# Substitutions in a minibinder for UDP-N-acetylmuramoyl-tripeptide--D-alanyl-D-alanine ligase

The target is UDP-N-acetylmuramoyl-tripeptide--D-alanyl-D-alanine ligase from Bacillota, possibly a single domain of it.

Target sequence: MVYNALAGTAVGLALNLTPEQIKAGIEGLTPVSGRNNLIHTEKWTILDDCYNANPVSMCASLDVLSFALGRKVAILGDMGELGEHEKLLHYNVGCHAADAGIDAVFLVGELSRETARGIEAKNPSLTFRHFGSKEELLAALPLLLSKGDSILVKASHFMEFGEIVDYLKNASGFTL

Starting binder: GDDARRFLRRALRIMERFLEELMEEVRRARKDGGDRDEETRIILWEALVIILRVYDELMEIERGLERQEERRERERERQ

Backbone model:
């Protein structure tokens, strides 16, 4: 709470914005959707981090997932705008996931193939799978998830992983 | 301008440090166990989730400012 306000104020001061513009920026960052990032459904807990992604927050989100109750599942996609080191950065996220103490990693995206390579290199016994598309992932989810799971969903905005979050929220047809 | 990006990057580093400290508190609460400690872990964990979202939103703003500065540099080089 306090840090959210401080961060928004710092951005406003750095941009020489009016108090009205600062207020709009903070409102745009946090409550515009009105949605809680942590969603408790009858079947599972969803960590909805699908707004965007970068290497720092991806690794931090995996660490946060490791503190959750139940089986810990990460659904990750590509990070955008990383420049010429983008493959290495995805590989390093995979290495971090392998050491984070989570139970399964499901991946979508071309750059996330490097994430899969990082996992395999560091902990090949970790359950992980790369899917060719979001549609293939969604079709497989009934077989991959269990009641009581804590599920992180995270990728850059262009991946539109909100579709996955919506599917998990409305998963009335899942058999447990 | 350039001052906005520098200030924002400093704010992001402060948030990274705060995230690390808060995660350490969650680790301590997890090791202690018990029902009271479990409720504390859940509250701290929920706070971490919110802070991470704000961090990502600020990082996107910083990236947007970087793109604007790169366009301005290209325009100046043409002149």
């Amino acid at each position: 709470m306090v840090y959210n306000a401080l961060a928004g104020t710092a951005v406003g001061l750095a941009l020489n914005l009016t108090p009205e513009q600062i207020k709009a920026g903070i409102e745009g960052l946090t409550p515009v959707s009105g949605r809680n990032n942590l969603i408790h459904t009858e079947k599972w807990t969803i960590l909805d981090d699908c707004y965007n992604a970068n290497p720092v927050s991806m690794c931090a989100s995996l660490d946060v997932l490791s503190f959750a109750l139940g089986r810990k599942v990460a659904i990750l996609g590509d990070m955008g705008e990383l420049g010429e080191h983008e493959k290495l950065l995805h590989y390093n996220v995979g290495c971090h996931a392998a050491d984070a103490g989570i139970d399964a990693v499901f991946l979508v995206g071309e750059l996330s193939r490097e994430t899969a390579r990082g996992i395999e290199a560091k902990n090949p016994s970790l359950t992980f799978r790369h899917f060719g598309s979001k549609e293939e992932l969604l079709a497989a989810l009934p077989l991959l998830l269990s009641k009581g799971d804590s599920i992180l969903v995270k990728a850059s905005h262009f991946m539109e992983f909100g579709e996955i979050v919506d599917y998990l929220k409305n998963a009335s047809g899942f058999t447990l | 301008g350039d001052d906005a990006r520098r200030f924002l990057r400093r704010a992001l580093r402060i948030m990274e440090r705060f995230l690390e400290e808060l995660m350490e508190e969650v680790r301590r609460a997890r090791k202690d166990g018990g029902d009271r400690d479990e409720e504390t872990r859940i509250i701290l964990w929920e706070a971490l989730v919110i802070i991470l979202r704000v961090y990502d939103e600020l990082m996107e703003i910083e990236r947007g400012l970087e793109r604007q500065e790169e366009r301005r540099e290209r325009e100046r080089e043409r002149q």

All structures and binding effects here are model predictions, so experiments might show something different.

## Design 1: Glu16Val and Arg67Asn

Problem: In what direction, if any, would the binder substitutions Glu16Val and Arg67Asn move predicted binding?

Solution: Downward. In the starting binder, Glu16 on helix 1 touches target Val56, and Arg67 on helix 2 forms a salt bridge with target Glu81. Neutral asparagine cannot supply that charge, which may matter, but the variant cannot be placed reliably. The starting binder remains the working design.

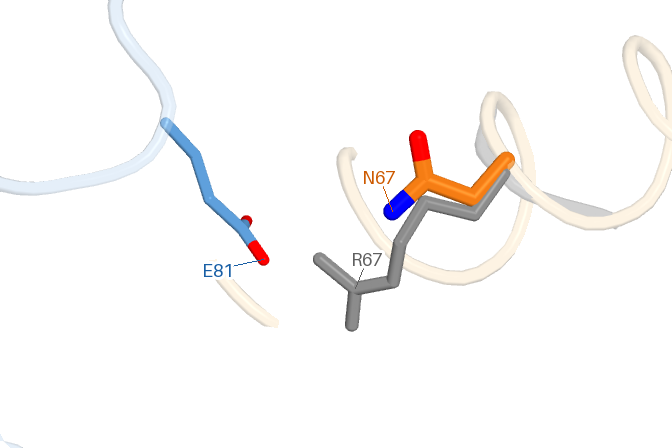
Arg67Asn near target Glu81, overlaid on the earlier pose, with the old side chain gray, the new one orange and target residues blue. Only one of the repeated predictions is pictured each time, with dashes for its possible hydrogen bonds; the discussion ignores those that don't recur across predictions.

## Design 2: Val26Met and Trp45Phe

Problem: Do Val26Met and Trp45Phe reduce the binder's predicted hold on the target?

Solution: No, the predicted hold becomes much firmer, and this is the new working design. Met26 on helix 1 meets target Phe67, as valine did. Phe45 on helix 2 keeps tryptophan's contacts with target Leu38, Val64, Phe67 and Ala68, but loses Leu47 and a hydrogen bond to the Val64 backbone. The binder resettles, bringing its Ile42 against target Leu69. A smaller ring and a flexible neighbor may suit this hydrophobic patch, though neither is tested alone.

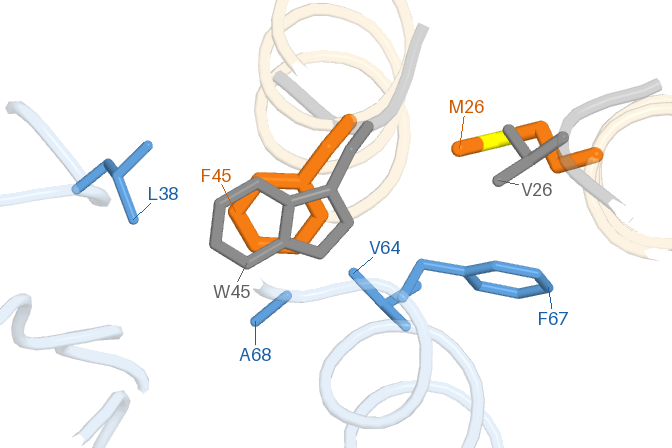
Trp45Phe and Val26Met by target Leu38, Val64, Phe67 and Ala68, with the old binder overlaid on the new pose.

## Design 3: Phe7Tyr and Ile50Pro

Problem: Suppose Phe7Tyr and Ile50Pro were present. Would the model predict a poorer binder?

Solution: Yes, a much poorer one. Tyr7 loses phenylalanine's contact with target Tyr3, while Pro50 keeps target Ile26 but loses Glu27. Proline lacks the backbone hydrogen a helix needs, so it may distort helix 2.

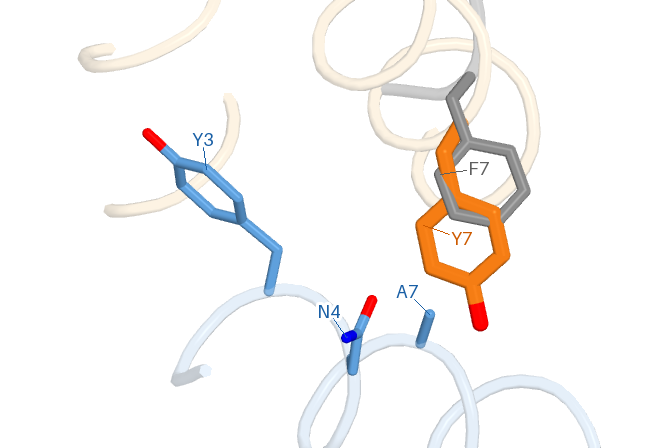
Phe7Tyr near target Tyr3, Asn4 and Ala7.

## Design 4: Glu16Asp and Ile43Leu

Problem: Which way, if either, would Glu16Asp and Ile43Leu move predicted binding?

Solution: Neither; it stays about level, and the working design stands. The shorter Asp16 loses an already faint contact with target Val56. Ile43 rests against target Pro19, Glu20 and Lys23, whereas leucine only grazes Pro19, Lys23 and Ile26. These contacts seem to contribute little.

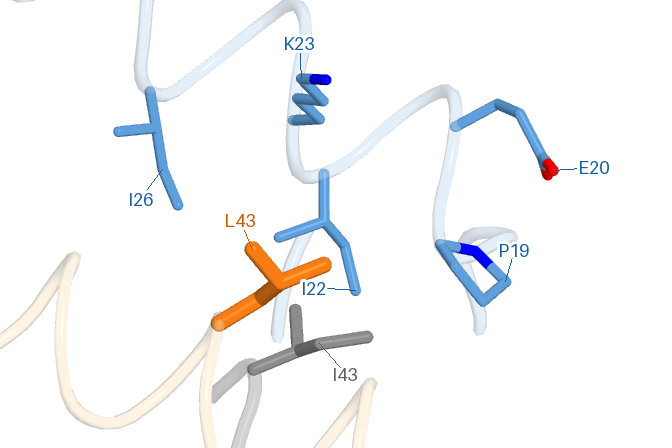
Ile43Leu near target Pro19, Glu20, Lys23 and Ile26.

## Design 5: Met23Arg, Arg27Met and Phe45Trp

Problem: Do Met23Arg, Arg27Met and Phe45Trp loosen the predicted hold?

Solution: Yes, greatly, and no dependable binding arrangement emerges. All three original residues touch target Phe67, and Met23 also meets target Asp63. Crowding or new charge beside that ring could be responsible. The starting binder accommodates Trp45, so tryptophan alone is an incomplete explanation.

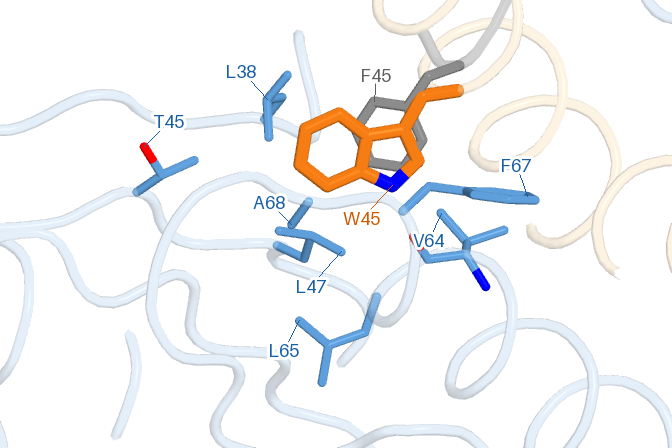
Phe45Trp among target Leu38, Leu47, Val64, Phe67 and Ala68.

## Design 6: Arg27Gln and Glu60Arg

Problem: With Arg27Gln and Glu60Arg, would the predicted binder be poorer?

Solution: Yes, far poorer. Gln27 preserves the contact with target Phe67. Glu60 on helix 2 hydrogen-bonds to target Asn52, but arginine instead lies against target Tyr51 as the binder shifts. Losing a hydrogen-bond acceptor beside this target loop is a plausible cause.

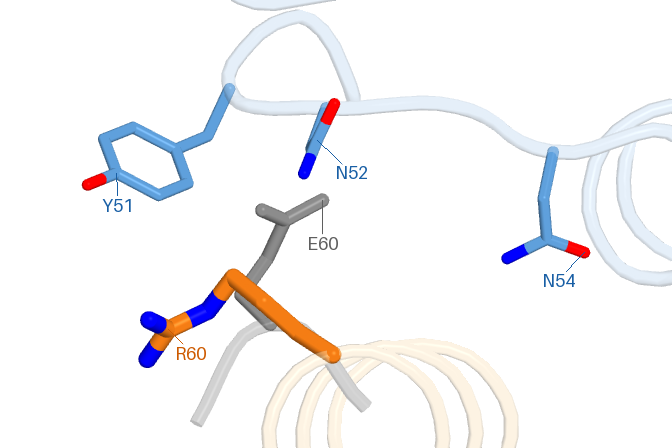
Glu60Arg near target Tyr51, Asn52 and Asn54.

## Design 7: Phe18Met and Leu44Asp

Problem: Where, if anywhere, would Phe18Met and Leu44Asp take predicted binding?

Solution: Nowhere much, and neither is kept. Phe18 has no lasting target contact here, and methionine merely brushes target Val11. Asp44 gives up leucine's contact with target Pro19, while binder Arg41 reaches target Leu69. Both positions appear peripheral in this arrangement.

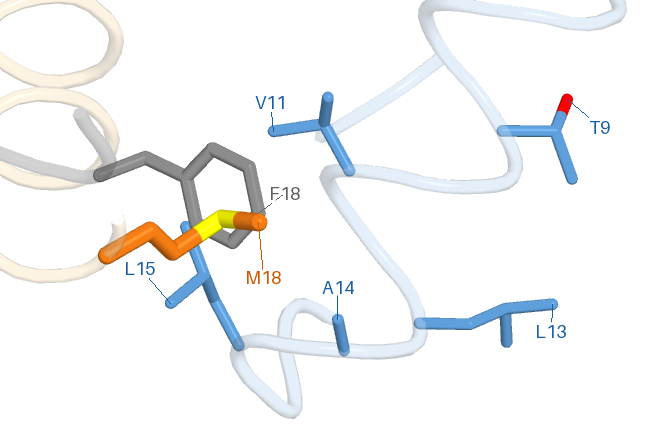
Phe18Met near target Thr9, Val11, Leu13 and Ala14.

## Design 8: Met26Phe and Leu52Glu

Problem: Is the predicted hold reduced by Met26Phe and Leu52Glu?

Solution: Yes, it is reduced. Phe26 still meets target Phe67. Glu52, midway along helix 2, retains leucine's contacts with target Ala60, Ser61 and Val64 and adds a hydrogen bond to Ser61. However, it brings a negative charge near target Asp49, and repulsion may outweigh the new bond.

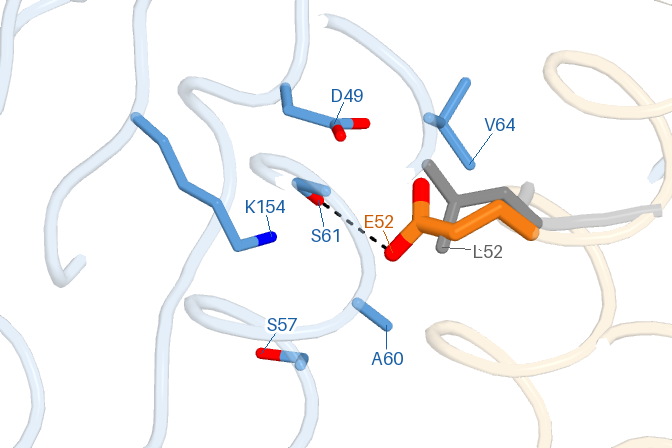
Leu52Glu near target Asp49, Ala60, Ser61 and Val64.

## Design 9: Met23Glu and Ile42Leu

Problem: Suppose the binder carried Met23Glu and Ile42Leu. Would it be expected to bind more poorly?

Solution: Yes, much more poorly. Glu23 loses methionine's contact with target Phe67 and sits beside the similarly negative target Asp63. Leu42 loses isoleucine's contact with target Leu69. Repulsion and lost hydrophobic contact could both contribute.

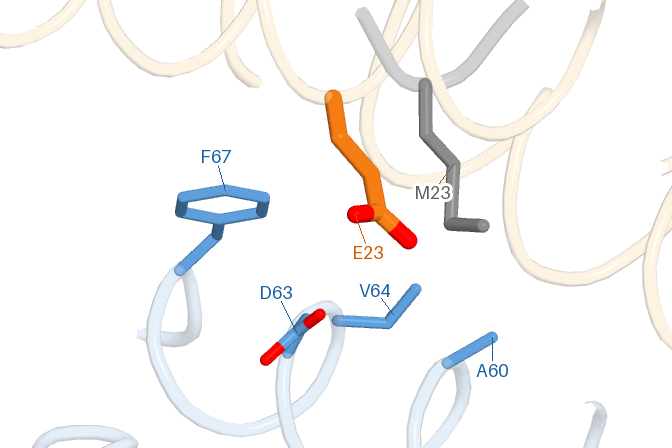
Met23Glu near target Asp63, Val64 and Phe67.

## Design 10: Met26Pro, Ile42Lys and Glu46Arg

Problem: In what direction, if any, would Met26Pro, Ile42Lys and Glu46Arg shift predicted binding?

Solution: Sharply downward, leaving the binder's placement uncertain. Proline may disrupt helix 1 where Met26 meets target Phe67. Lysine puts charge where Ile42 meets target Leu69, and arginine reverses the charge that pairs Glu46 with target Lys23. Any of these could hurt.

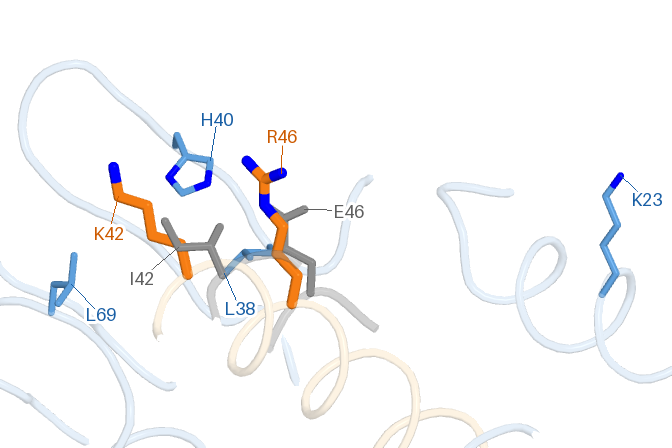
Glu46Arg and Ile42Lys near target Lys23, Leu38, His40 and Leu69.

## Design 11: Ile43Ala and Leu52Asn

Problem: Do Ile43Ala and Leu52Asn weaken the predicted grip?

Solution: No, the predicted grip becomes firmer, and this becomes the working design. Ala43 trades target Pro19, Glu20 and Lys23 for Val2. Asn52 stays against target Val64 and hydrogen-bonds to Ser61, as glutamate did, but brings no charge toward Asp49. As the binder moves, its Glu60 gains a hydrogen bond to target Asn54. A neutral polar residue seems to suit position 52, though Ala43 may share the credit.

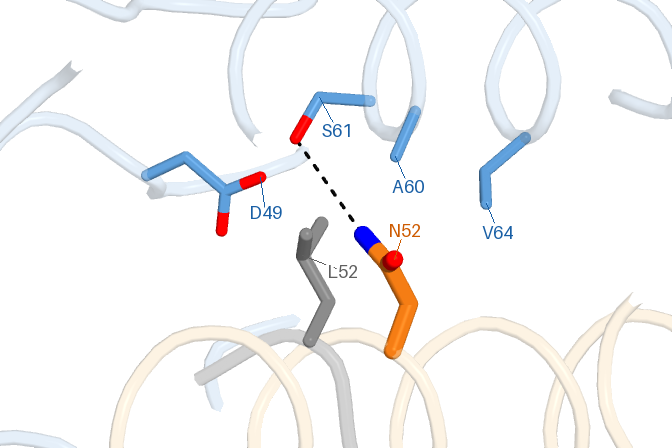
Leu52Asn near target Asp49, Ser61 and Val64.

## Design 12: Phe18Met, Arg30Tyr and Asp37Ile

Problem: Would Phe18Met, Arg30Tyr and Asp37Ile make for a poorer predicted binder?

Solution: Yes, a far poorer one, with no trustworthy placement. Phe18 now lies against target Ala10 and Leu13, so replacing it may cost more than in Design 7. Arg30 touches target Phe67. Asp37 makes no regular target contact, but could help shape the loop between the binder's helices. The cause remains unresolved.

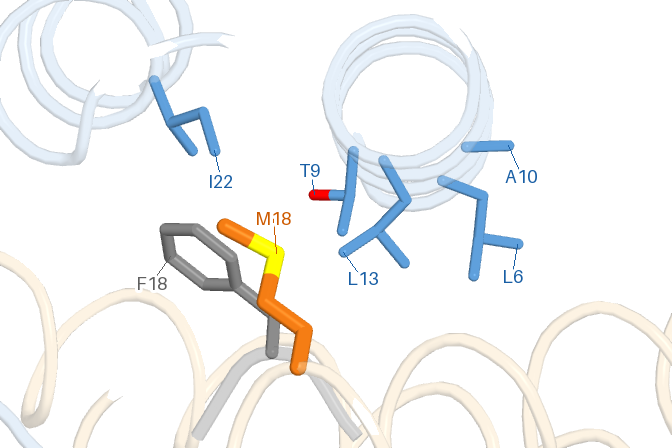
Phe18Met near target Leu6, Ala10 and Leu13.

## Design 13: Glu39Ala and Arg53Met

Problem: How, if at all, would Glu39Ala and Arg53Met move predicted binding?

Solution: It stays put, and the working design is unchanged. Position 39 engages the target in neither form. Met53 keeps arginine's contact with target Asn37 and adds Leu47, Asp48 and Asp49. Meanwhile, binder Phe45 loses target Leu38, and binder Met59 loses target Val56 and Ser57. Gains and losses may cancel.

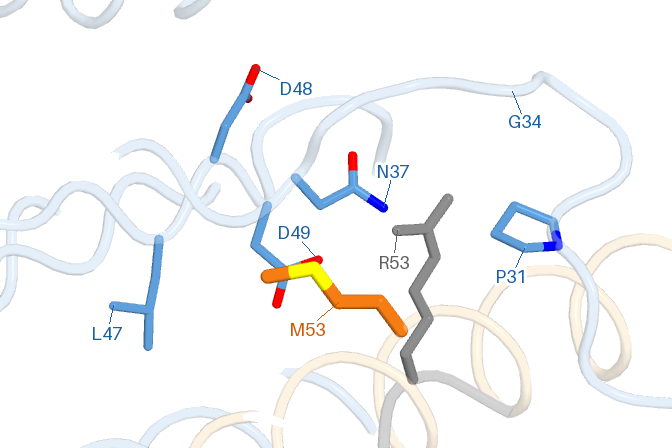
Arg53Met near target Asn37, Leu47, Asp48 and Asp49.

## Design 14: Leu22Glu and Phe45Asp

Problem: Do Leu22Glu and Phe45Asp lessen the modelled hold?

Solution: Yes, severely, and the model finds no convincing complex. Phe45 nestles among target Leu38, Leu47, Val64, Phe67 and Ala68, where a small, charged aspartate would probably be costly to bury. Leu22 has no consistent target contact, but replacing it might destabilize the binder itself.

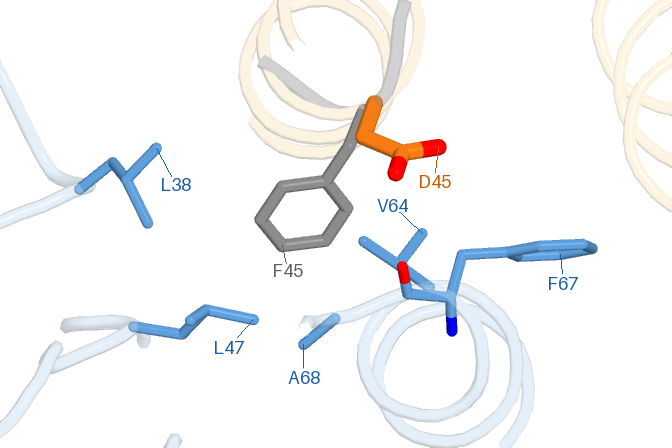
Phe45Asp overlaid on the earlier pose, among target Leu38, Leu47, Val64, Phe67 and Ala68.

## Design 15: Ala4Gln, Ile50Ala and Arg63Ile

Problem: Suppose Ala4Gln, Ile50Ala and Arg63Ile were present. Would the predicted binder be poorer?

Solution: No, a better one, which becomes the working design. Position 4 stays off the interface, and Ile63 meets target Asn54 as arginine did. Ala50 only skims target Ile26 and Leu29 but, unlike proline, favors a helix. After a shift, binder Ile14, Glu38 and Glu39 reach target Tyr3, Leu69 and Pro19, respectively. That reseating may help, but the substituted residues' own contacts do not explain the gain.

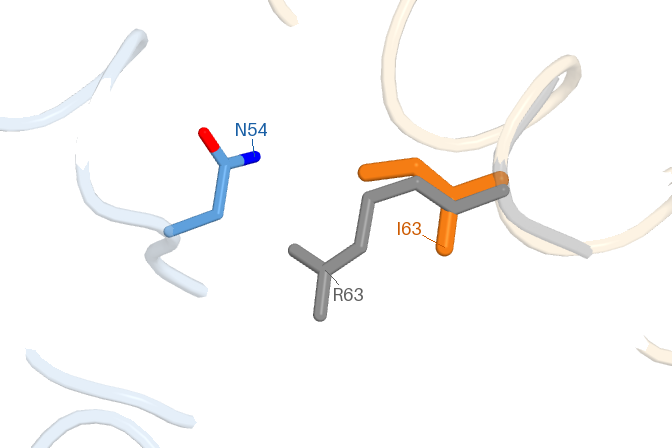
Arg63Ile beside target Asn54, with the old binder overlaid on the new pose.

## Design 16: Arg36Asp and Glu57Asn

Problem: In which direction, if any, would Arg36Asp and Glu57Asn send predicted binding?

Solution: Downward. Asp36, in the binder's loop, loses arginine's light contact with target Leu13 and Ala14. Glu57 lies along target Pro31, Val32 and Ser33, hydrogen-bonding to the Val32 and Ser33 backbone and the Ser33 side chain. Asparagine loses these bonds and only grazes target Ala24, Gly28 and Arg35. Glutamate's reach and charge probably suit this target loop better.

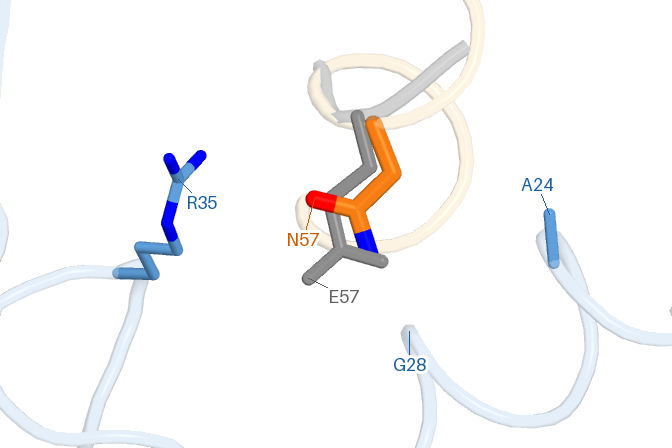
Glu57Asn near target Ala24, Gly28 and Arg35, with the old binder overlaid on the new pose.

## Design 17: Glu21Arg and Val54Ile

Problem: Do Glu21Arg and Val54Ile reduce the expected hold?

Solution: No, the predicted hold is essentially unaffected, and neither is kept. Position 21 stays clear of the target despite its reversed charge. Ile54 loses valine's marginal contact with target Thr30 and Pro31, which seems dispensable.

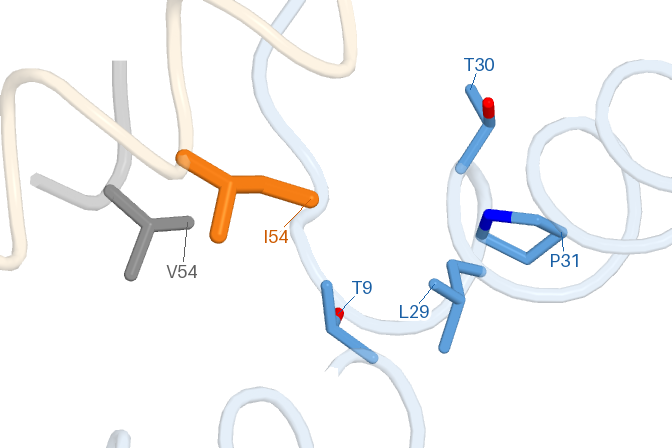
Val54Ile near target Leu29, Thr30 and Pro31.

## Design 18: Met23Phe and Met59Val

Problem: Given Met23Phe and Met59Val, would the model predict a poorer binder?

Solution: Yes, a much poorer one. Phe23 keeps target Asp63 and Phe67 and adds Val64. The shorter Val59 loses methionine's contacts with target Val56 and Ser57, just brushing Asn54. That loss, or a rigid ring fitting poorly at position 23, may outweigh the added contact.

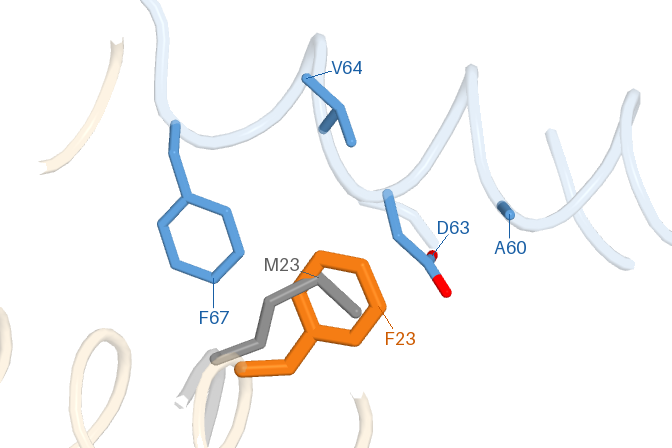
Met23Phe near target Asp63, Val64 and Phe67.

## What the predictions favor

Design 15 is the best overall, with a confidently modelled interface and far better predicted binding than the start. It carries Ala4Gln, Val26Met, Ile43Ala, Trp45Phe, Ile50Ala, Leu52Asn and Arg63Ile.

Final binder: GDDQRRFLRRALRIMERFLEELMEEMRRARKDGGDRDEETRIALFEALVAINRVYDELMEIEIGLERQEERRERERERQ

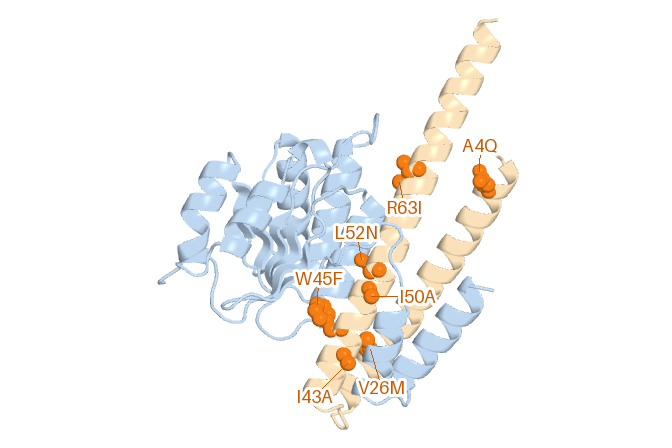
The final complex, with the target pale blue, the binder pale orange and side chains that differ from the start as orange spheres.

Because substitutions come in groups, preferences at individual positions are inferences. The predictions favor hydrophobic cover for the target patch formed by Leu38, Val64, Phe67, Ala68 and Leu69. Binder Phe45 sits at its center, supported by Met23, Met26, Ile42, Leu48 and Val49. Farther along helix 2, Met59 reaches target Val56 and Ser57, and small alanines fit at binder positions 43 and 50.

Polar sites favor matched partners: neutral binder Asn52 for target Ser61, binder Glu57 for the target's Val32–Ser33 loop, and binder Glu60 for target Asn52 and Asn54. Binder Asp56 and Arg67 form salt bridges with target Lys154 and Glu81, respectively.

The predictions disfavor proline within either helix, charge at binder positions 23, 42 or 45, and glutamate at binder position 52, near target Asp49. Extra contacts alone do not ensure better predicted binding, particularly when they bring repulsion or displace existing ones.